An arginine on a loop of the target, a GOLD domain-containing protein from Roseivirga, meets both chains of the starting antibody Fv. Around it lie acidic loop residues and strands bearing aromatic side chains. All structures and binding outcomes here come from computation, and none is measured.

Target sequence: MILQSCFPKDEPSITIINNSDDIIRDVYYWPSRLDTISAQISIESGNKIQDKFNLEEVETDGSYLVSFRRGNNTDLEKVNFGYFTLGASLDRSFTLIVMSDTVLVNSK

Starting Fv: VH: QVQLVESGGGVVQPGRSLRLSCAASGFDFSKATMHWVRQAPGKGLEWVAVMIGPAGLTDYVDSVKGRFTISRDNSKNTLYLQMNRLRAEDTAVYYCARTGSSSSDSDSDSDDYYKIVWGQGTTVTVSS VL: DIQMTQSPSSLSASVGDRVTITCRASQGIYKFLGWYQQKPGKAPKRLIYAASNLASGVPSRFSGSGSGTEFTLTISSVQPEDFVTYYCLQDNSPNLTFGGGTKVEIK

The two are predicted to dock like this:
């Protein structure tokens, strides 16, 4: 008997860590090309959030998106990462580390 | 069928304003990711602006930030591009485009997700 | 943003020739690349989606290959109607980016 836990790739995790000197606000994250968008109002400097994507019953391909603004800056920053196909993520977890002038993406 | 029809182009002097419209049909407009793309005479294609899915997030190419505004009216299935302080280098054919997302059109198939749908374009000429 | 470098910017061919056009992405985009054909005065027409899938109604002489950062459009035997301009386009990100285009001219 094959347990459901043998297919963990339909709920990959995301961690967003604010290692910048500023608040990040208007934080959105979602599987690209899908209409299921998750949001956080903001993440204070030195804080993080953890969540998961839901790819159950997804029959298409895509990647993931995070968007946010830094402090009082009006520019929307966007980061593409990862890959999923037919409801299965290529990687099981993602960590985005927001630095003052870049975003580092680690996946497993 | 999915259709996009642009209108509102014309000839204007530098410094003036113009609003483009894109009438959409055949899909769930309020959930779609929509774009403006332009092509200057004899040049390649340049992405101008996006309105992302149901959240309505927007972004712009640097050369138009602060001058152009993308917006939509979901009750009219219409995308807009408000273009202020027009410059000669804004002269182009402007296309409306839809990318990604699942479609609710009557002929949906498995590859609709990958389709980019284009309008026919509307011409903007900025000349003194 | 993801930059797309398309080459060559132009090429000359005779009817029946094999034509190859390439695009390189500045970062990995998996298979999220399309190839488009544009005739003068017309909107771009889709040829290839998801790097290698032939769009409906497009002749089988067109093919695409590649993934990650390197992509190729091939026309196996160029026909008179194929002497037009071709673009690659990445849509992995919402900020679409186009290759600079390749004009295919009759020799």
């Amino acid at each position: 008997m094959i347990l459901q836990s043998c297919f963990p790739k339909d709920e990959p995790s995301i961690t967003i860590i604010n290692n910048s000197d500023d608040i990040i606000r208007d934080v959105y994250y979602w599987p690209s090309r899908l209409d299921t968008i998750s949001a956080q109002i903001s993440i204070e400097s030195g804080n993080k959030i953890q969540d998961k994507f839901n790819l159950e019953e997804v029959e298409t391909d895509g990647s993931y998106l995070v968007s946010f603004r830094r402090g009082n800056n009006t520019d929307l920053e966007k980061v593409n990462f990862g890959y999923f196909t037919l409801g299965a993520s290529l990687d099981r977890s993602f960590t985005l580390i927001v630095m003052s002038d870049t975003v580092l993406v680690n996946s497993k | 069928q999915v259709q996009l029809v642009e209108s509102g182009g014309g000839v204007v002097q530098p410094g003036r304003s113009l609003r483009l419209s894109c009438a959409a049909s055949g899909f769930d407009f309020s959930k779609a990711t929509m774009h403006w793309v332009r092509q200057a005479p004899g040049k390649g294609l340049e992405w101008v602006a996006v309105m992302i899915g149901p959240a309505g997030l927007t972004d712009y190419v640097d050369s138009v930030k602060g001058r152009f505004t993308i917006s939509r009216d979901n009750s009219k299935n219409t995308l807009y591009l408000q273009m202020n302080r027009l410059r000669a280098e804004d002269t182009a054919v402007y296309y409306c485009a839809r990318t990604g997302s699942s479609s609710s059109d009557s002929d949906s198939d498995s590859d609709d997700y990958y389709k980019i749908v284009w309008g026919q374009g509307t011409t903007v000429t900025v000349s003194s | 943003d993801i930059q797309m470098t398309q080459s060559p910017s132009s090429l000359s061919a005779s009817v029946g020739d094999r034509v190859t056009i390439t695009c390189r992405a500045s970062q990995g985009i998996y298979k999220f690349l399309g190839w488009y054909q544009q005739k003068p005065g017309k909107a771009p027409k889709r040829l290839i989606y998801a790097a290698s899938n032939l769009a409906s109604g497009v002749p089988s002489r067109f093919s695409g290959s590649g993934s990650g950062t390197e992509f190729t459009l091939t026309i196996s035997s160029v026909q008179p109607e194929d002497f037009v301009t071709y673009y690659c386009l990445q849509d992995n990100s919402p900020n679409l980016t186009f290759g600079g285009g390749t004009k295919v001219e009759i020799k």

Binder residues are marked heavy or light and numbered sequentially along each chain. Each design is made from the parent sequence, the best one so far, and compared with it.

Q: In CDR-L1, light Y30 rests against target Y83, and light F32 against target R33, D61 and G62. What follows from light Y30→G with F32→Y?

A: Computed binding goes down sharply, and the pair is dropped. The complex can no longer be modelled with confidence. Losing a ring or crowding in a hydroxyl could be responsible, but neither is tested alone.

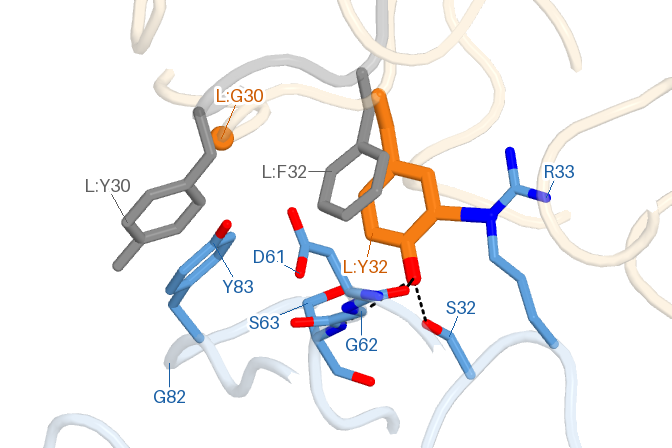
Light Y30→G and F32→Y, old side chains gray and new orange, with target residues including R33, D61 and Y83 in blue. In every panel, a dashed line is a polar contact in that particular model; the text counts only contacts that most of the models share.

Q: Heavy I52 in CDR-H2 lies against target W30. How does heavy I52→W fare?

A: It ranks worse, so isoleucine stays. Tryptophan touches target W30, I37, L76 and K78, but heavy Y113 loses hydrogen bonds to target S32 and R33. The bulk may shift the antibody on the site.

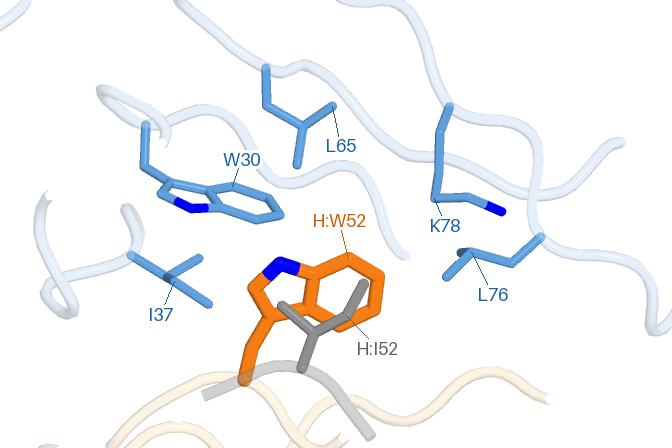
Heavy I52→W among target W30, I37, L76 and K78.

Q: Heavy Y114 in CDR-H3 leans on target D61 and hydrogen-bonds to it. What does heavy Y114→F do?

A: The predicted effect is neutral, and the parent sequence stands. Phenylalanine contacts target R33 and D61 without the hydrogen bond, suggesting that the hydroxyl is dispensable.

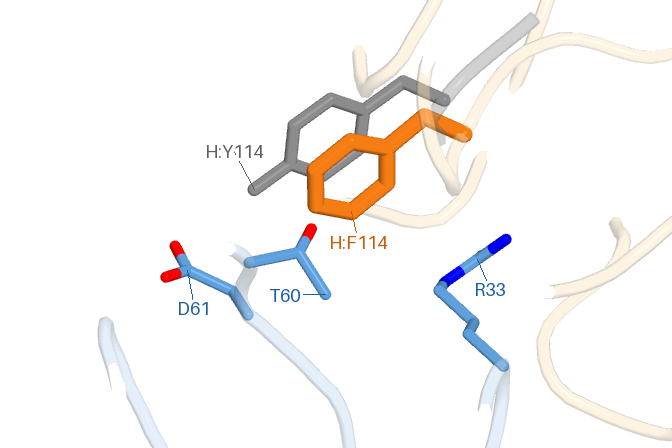
Heavy Y114→F beside target R33, T60 and D61.

Q: Heavy G100 in CDR-H3 only grazes target R33. What comes of heavy G100→W?

A: Computed binding holds about level, and glycine remains. The indole settles against target S32 and R33, while heavy Y113 loses hydrogen bonds to the target backbone at S32 and D61. Gain and loss may cancel.

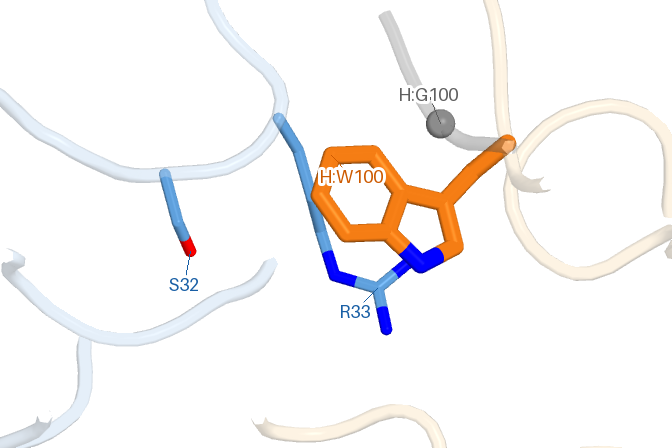
Heavy G100→W with target S32 and R33.

Q: Light K31 in CDR-L1 sits against target D61 in a salt bridge. How does light K31→R compare?

A: It ranks about the same and is not kept. Arginine preserves the salt bridge, so either positive side chain seems to suit this aspartate.

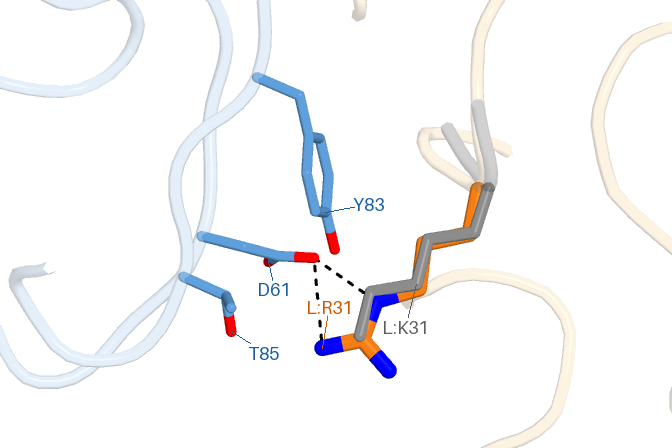
Light K31→R near target D61, Y83 and T85.

Q: Heavy Y114 offers target D61 both packing and a hydrogen bond. What happens with heavy Y114→H?

A: The replacement is predicted to diminish binding and is discarded. Histidine hydrogen-bonds to target T60 and leaves D61. Since phenylalanine is tolerated, a larger, less polar ring against that aspartate probably matters.

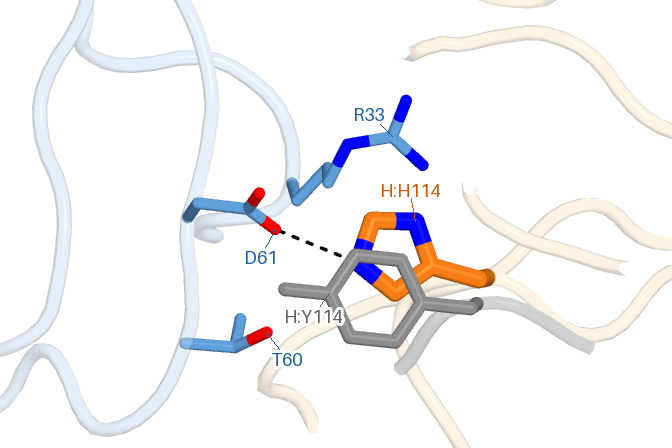
Heavy Y114→H beside target R33, T60 and D61.

Q: Heavy Y113 in CDR-H3 nestles among target R33, L34, T60 and D61, hydrogen-bonding to S32, R33 and D61. Heavy Y114 also engages target D61. What about heavy Y113→L with Y114→S?

A: The predicted effect is negative, and both tyrosines stay. Leucine finds no lasting contact, and serine merely brushes target R33. The rings likely help span the two target loops, though their separate shares are unresolved.

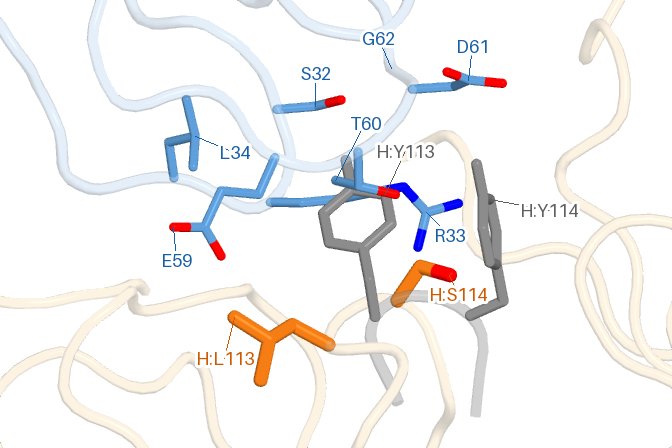
Heavy Y113→L and Y114→S with target S32, R33, L34, T60 and D61.

Q: Heavy S102 in CDR-H3 has only marginal contact with target R33. Where does heavy S102→G lead?

A: Computed binding goes up, and this design becomes the parent sequence. Glycine forms backbone-to-backbone hydrogen bonds with target R33 and D35, and the heavy G100 backbone also bonds to target R33. Glycine's small size and flexibility probably let the main chains approach.

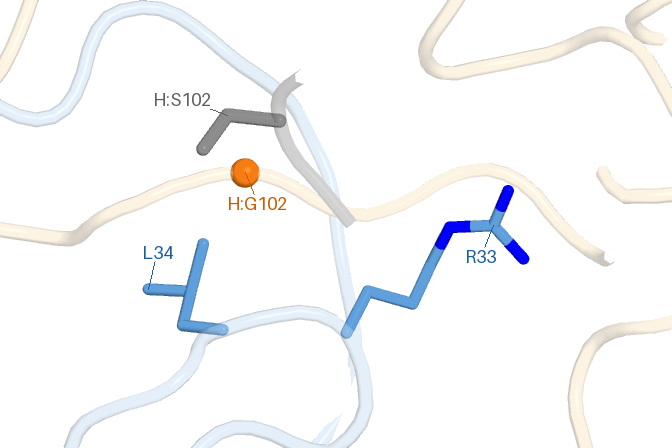
Heavy S102→G next to target R33 and L34.

Q: Heavy Y113 now contacts target R33, T60 and D61, with hydrogen bonds to R33 and D61. How does heavy Y113→R rank?

A: It ranks worse and is set aside. Arginine lies along target E59 and T60 and forms a salt bridge with E59, but gives up D61 and the packing against R33. The charge pair apparently cannot replace the ring's fit.

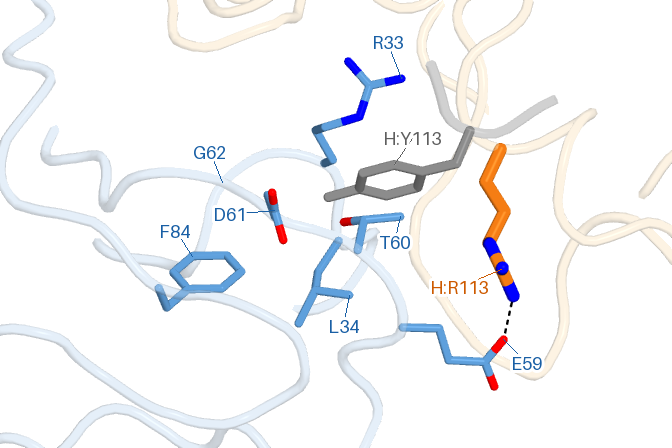
Heavy Y113→R among target R33, E59, T60 and D61.

Q: Heavy L57 in CDR-H2 presses against target Y28 and W30. What is the effect of heavy L57→V?

A: The predicted effect is strongly negative, so leucine remains. Valine touches target Y28 and L76 but loses W30. It is probably too short to cover both aromatic rings.

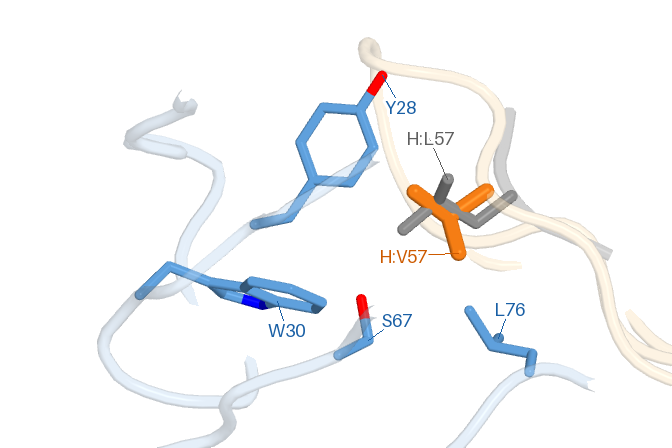
Heavy L57→V with target Y28, W30 and L76.

Q: Light S93 in CDR-L3 scarcely reaches target N80. What does light S93→Q bring?

A: It is predicted to boost binding and joins the parent sequence. Glutamine rests on target K78 and hydrogen-bonds to N80, plausibly because its longer side chain carries an amide to that strand. Heavy chain contacts shift too and may contribute.

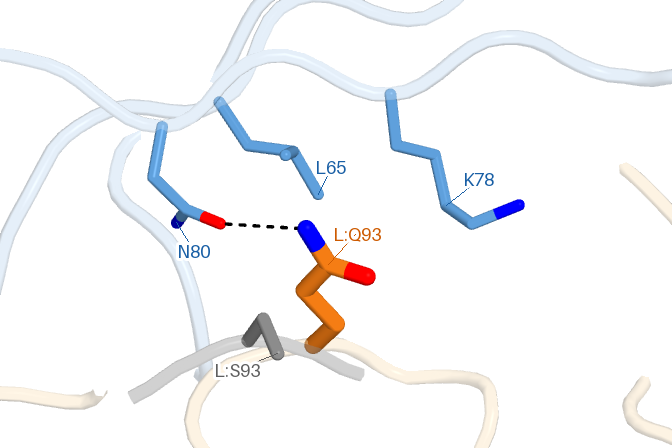
Light S93→Q beside target L65, K78 and N80.

Q: Light K31 pairs its charge with target D61, while light Q93 meets target K78 and N80. How does light K31→N with Q93→Y fare?

A: Computed binding goes down, and neither is kept. Asparagine trades the salt bridge for a hydrogen bond. Tyrosine covers target L65, K78 and N80 without bonding to N80. Either polar loss could explain the result.

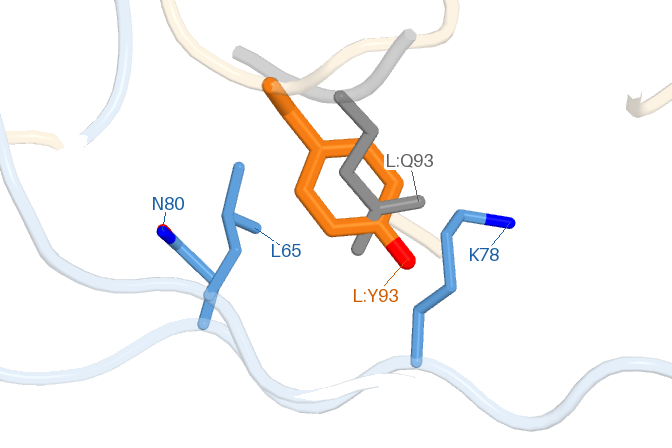
Light Q93→Y beside target L65, K78 and N80.

Q: Heavy A55 in CDR-H2 touches target Y28, and light Q93 contacts target K78 and N80. What follows from heavy A55→Y with light Q93→P?

A: The predicted effect is positive, and both enter the parent sequence. Tyrosine spreads across target Y28, I37 and A39, while proline sits against target R33. Broader hydrophobic contact or a stiffer CDR-L3 may help, but neither replacement can be credited alone.

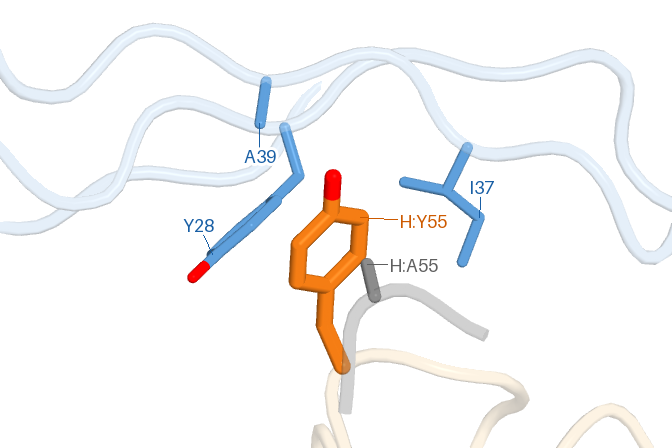
Heavy A55→Y with target Y28, I37 and A39.

Q: Heavy P54 in CDR-H2 lies against target I37. What happens with heavy P54→S?

A: This design ranks worse, and proline stays. Serine only skims target D35, and heavy Y55 loses target A39. Proline may both supply a nonpolar surface and position its neighbor.

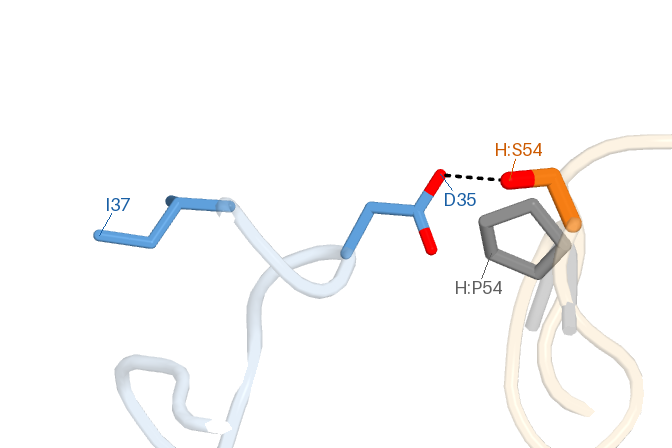
Heavy P54→S near target D35 and I37.

Q: Heavy S103 in CDR-H3 makes glancing contact with target L34, E57 and V58. What does heavy S103→K do?

A: Lysine is predicted to diminish binding and is not retained. It hardly meets target E57 and forms no salt bridge. Backbone hydrogen bonds disappear between heavy G102 and target R33 and E59, and between heavy S104 and target E57. Although heavy S101 gains one to target R33, the long side chain likely disturbs the loop's alignment.

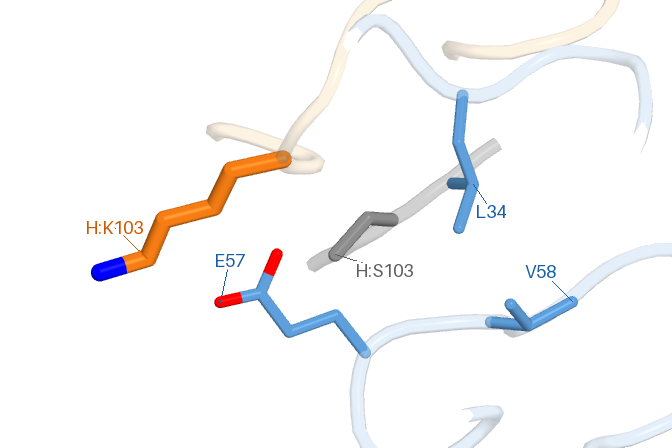
Heavy S103→K with target L34, E57 and V58.

Q: Heavy A32 in CDR-H1 has no stable target contact, and heavy S103 grazes target L34, E57 and V58. How does heavy A32→K with S103→G compare?

A: Computed binding goes down, leaving the parent sequence unchanged. Lysine forms a salt bridge with target D35, while glycine makes no persistent contact. Heavy P54 loses target I37, heavy Y55 loses target A39, and heavy G102 loses its bond to target R33. These losses may outweigh the bridge, whichever replacement causes them.

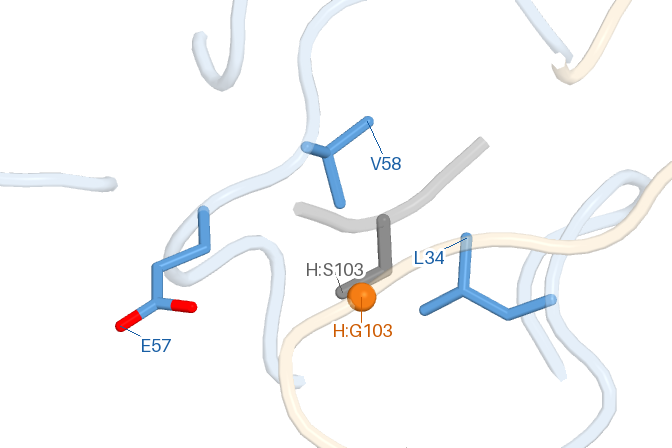
Heavy S103→G with target L34, E57 and V58.

The best design overall carries heavy A55→Y, heavy S102→G and light S93→P, the last by way of glutamine. It ranks far better than the start, and its interface is predicted with confidence.

Final Fv: VH: QVQLVESGGGVVQPGRSLRLSCAASGFDFSKATMHWVRQAPGKGLEWVAVMIGPYGLTDYVDSVKGRFTISRDNSKNTLYLQMNRLRAEDTAVYYCARTGSGSSDSDSDSDDYYKIVWGQGTTVTVSS VL: DIQMTQSPSSLSASVGDRVTITCRASQGIYKFLGWYQQKPGKAPKRLIYAASNLASGVPSRFSGSGSGTEFTLTISSVQPEDFVTYYCLQDNPPNLTFGGGTKVEIK

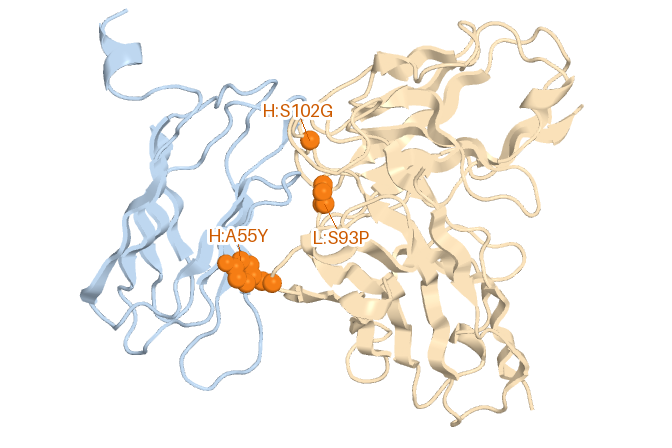
The whole final complex, target pale blue and binder pale orange, with side chains that differ from the start as orange spheres.

The predictions favor a hydrophobic CDR-H2 over target Y28, W30, I37 and A39. That means isoleucine at heavy 52, proline at heavy 54 and especially the reach of leucine at heavy 57. Tyrosine at heavy 55 is favored together with proline at light 93.

Along the target loops, they favor glycine at heavy 102 for backbone pairing, serine retained at heavy 103, tyrosine at heavy 113, and tyrosine or phenylalanine at heavy 114. Light Y30 and F32, against target Y83, are best kept as a pair. Salt bridges from light D91 to target R33 and from heavy D59 to target K78 appear in both the starting and final models, though no replacement tests them.

The predictions argue against bulk at heavy 52, shortening heavy 57, and removing both rings at heavy 113 and 114. They also discourage adding positive charge simply because the target loops are acidic, since designs that gain such a salt bridge lose other contacts and rank worse.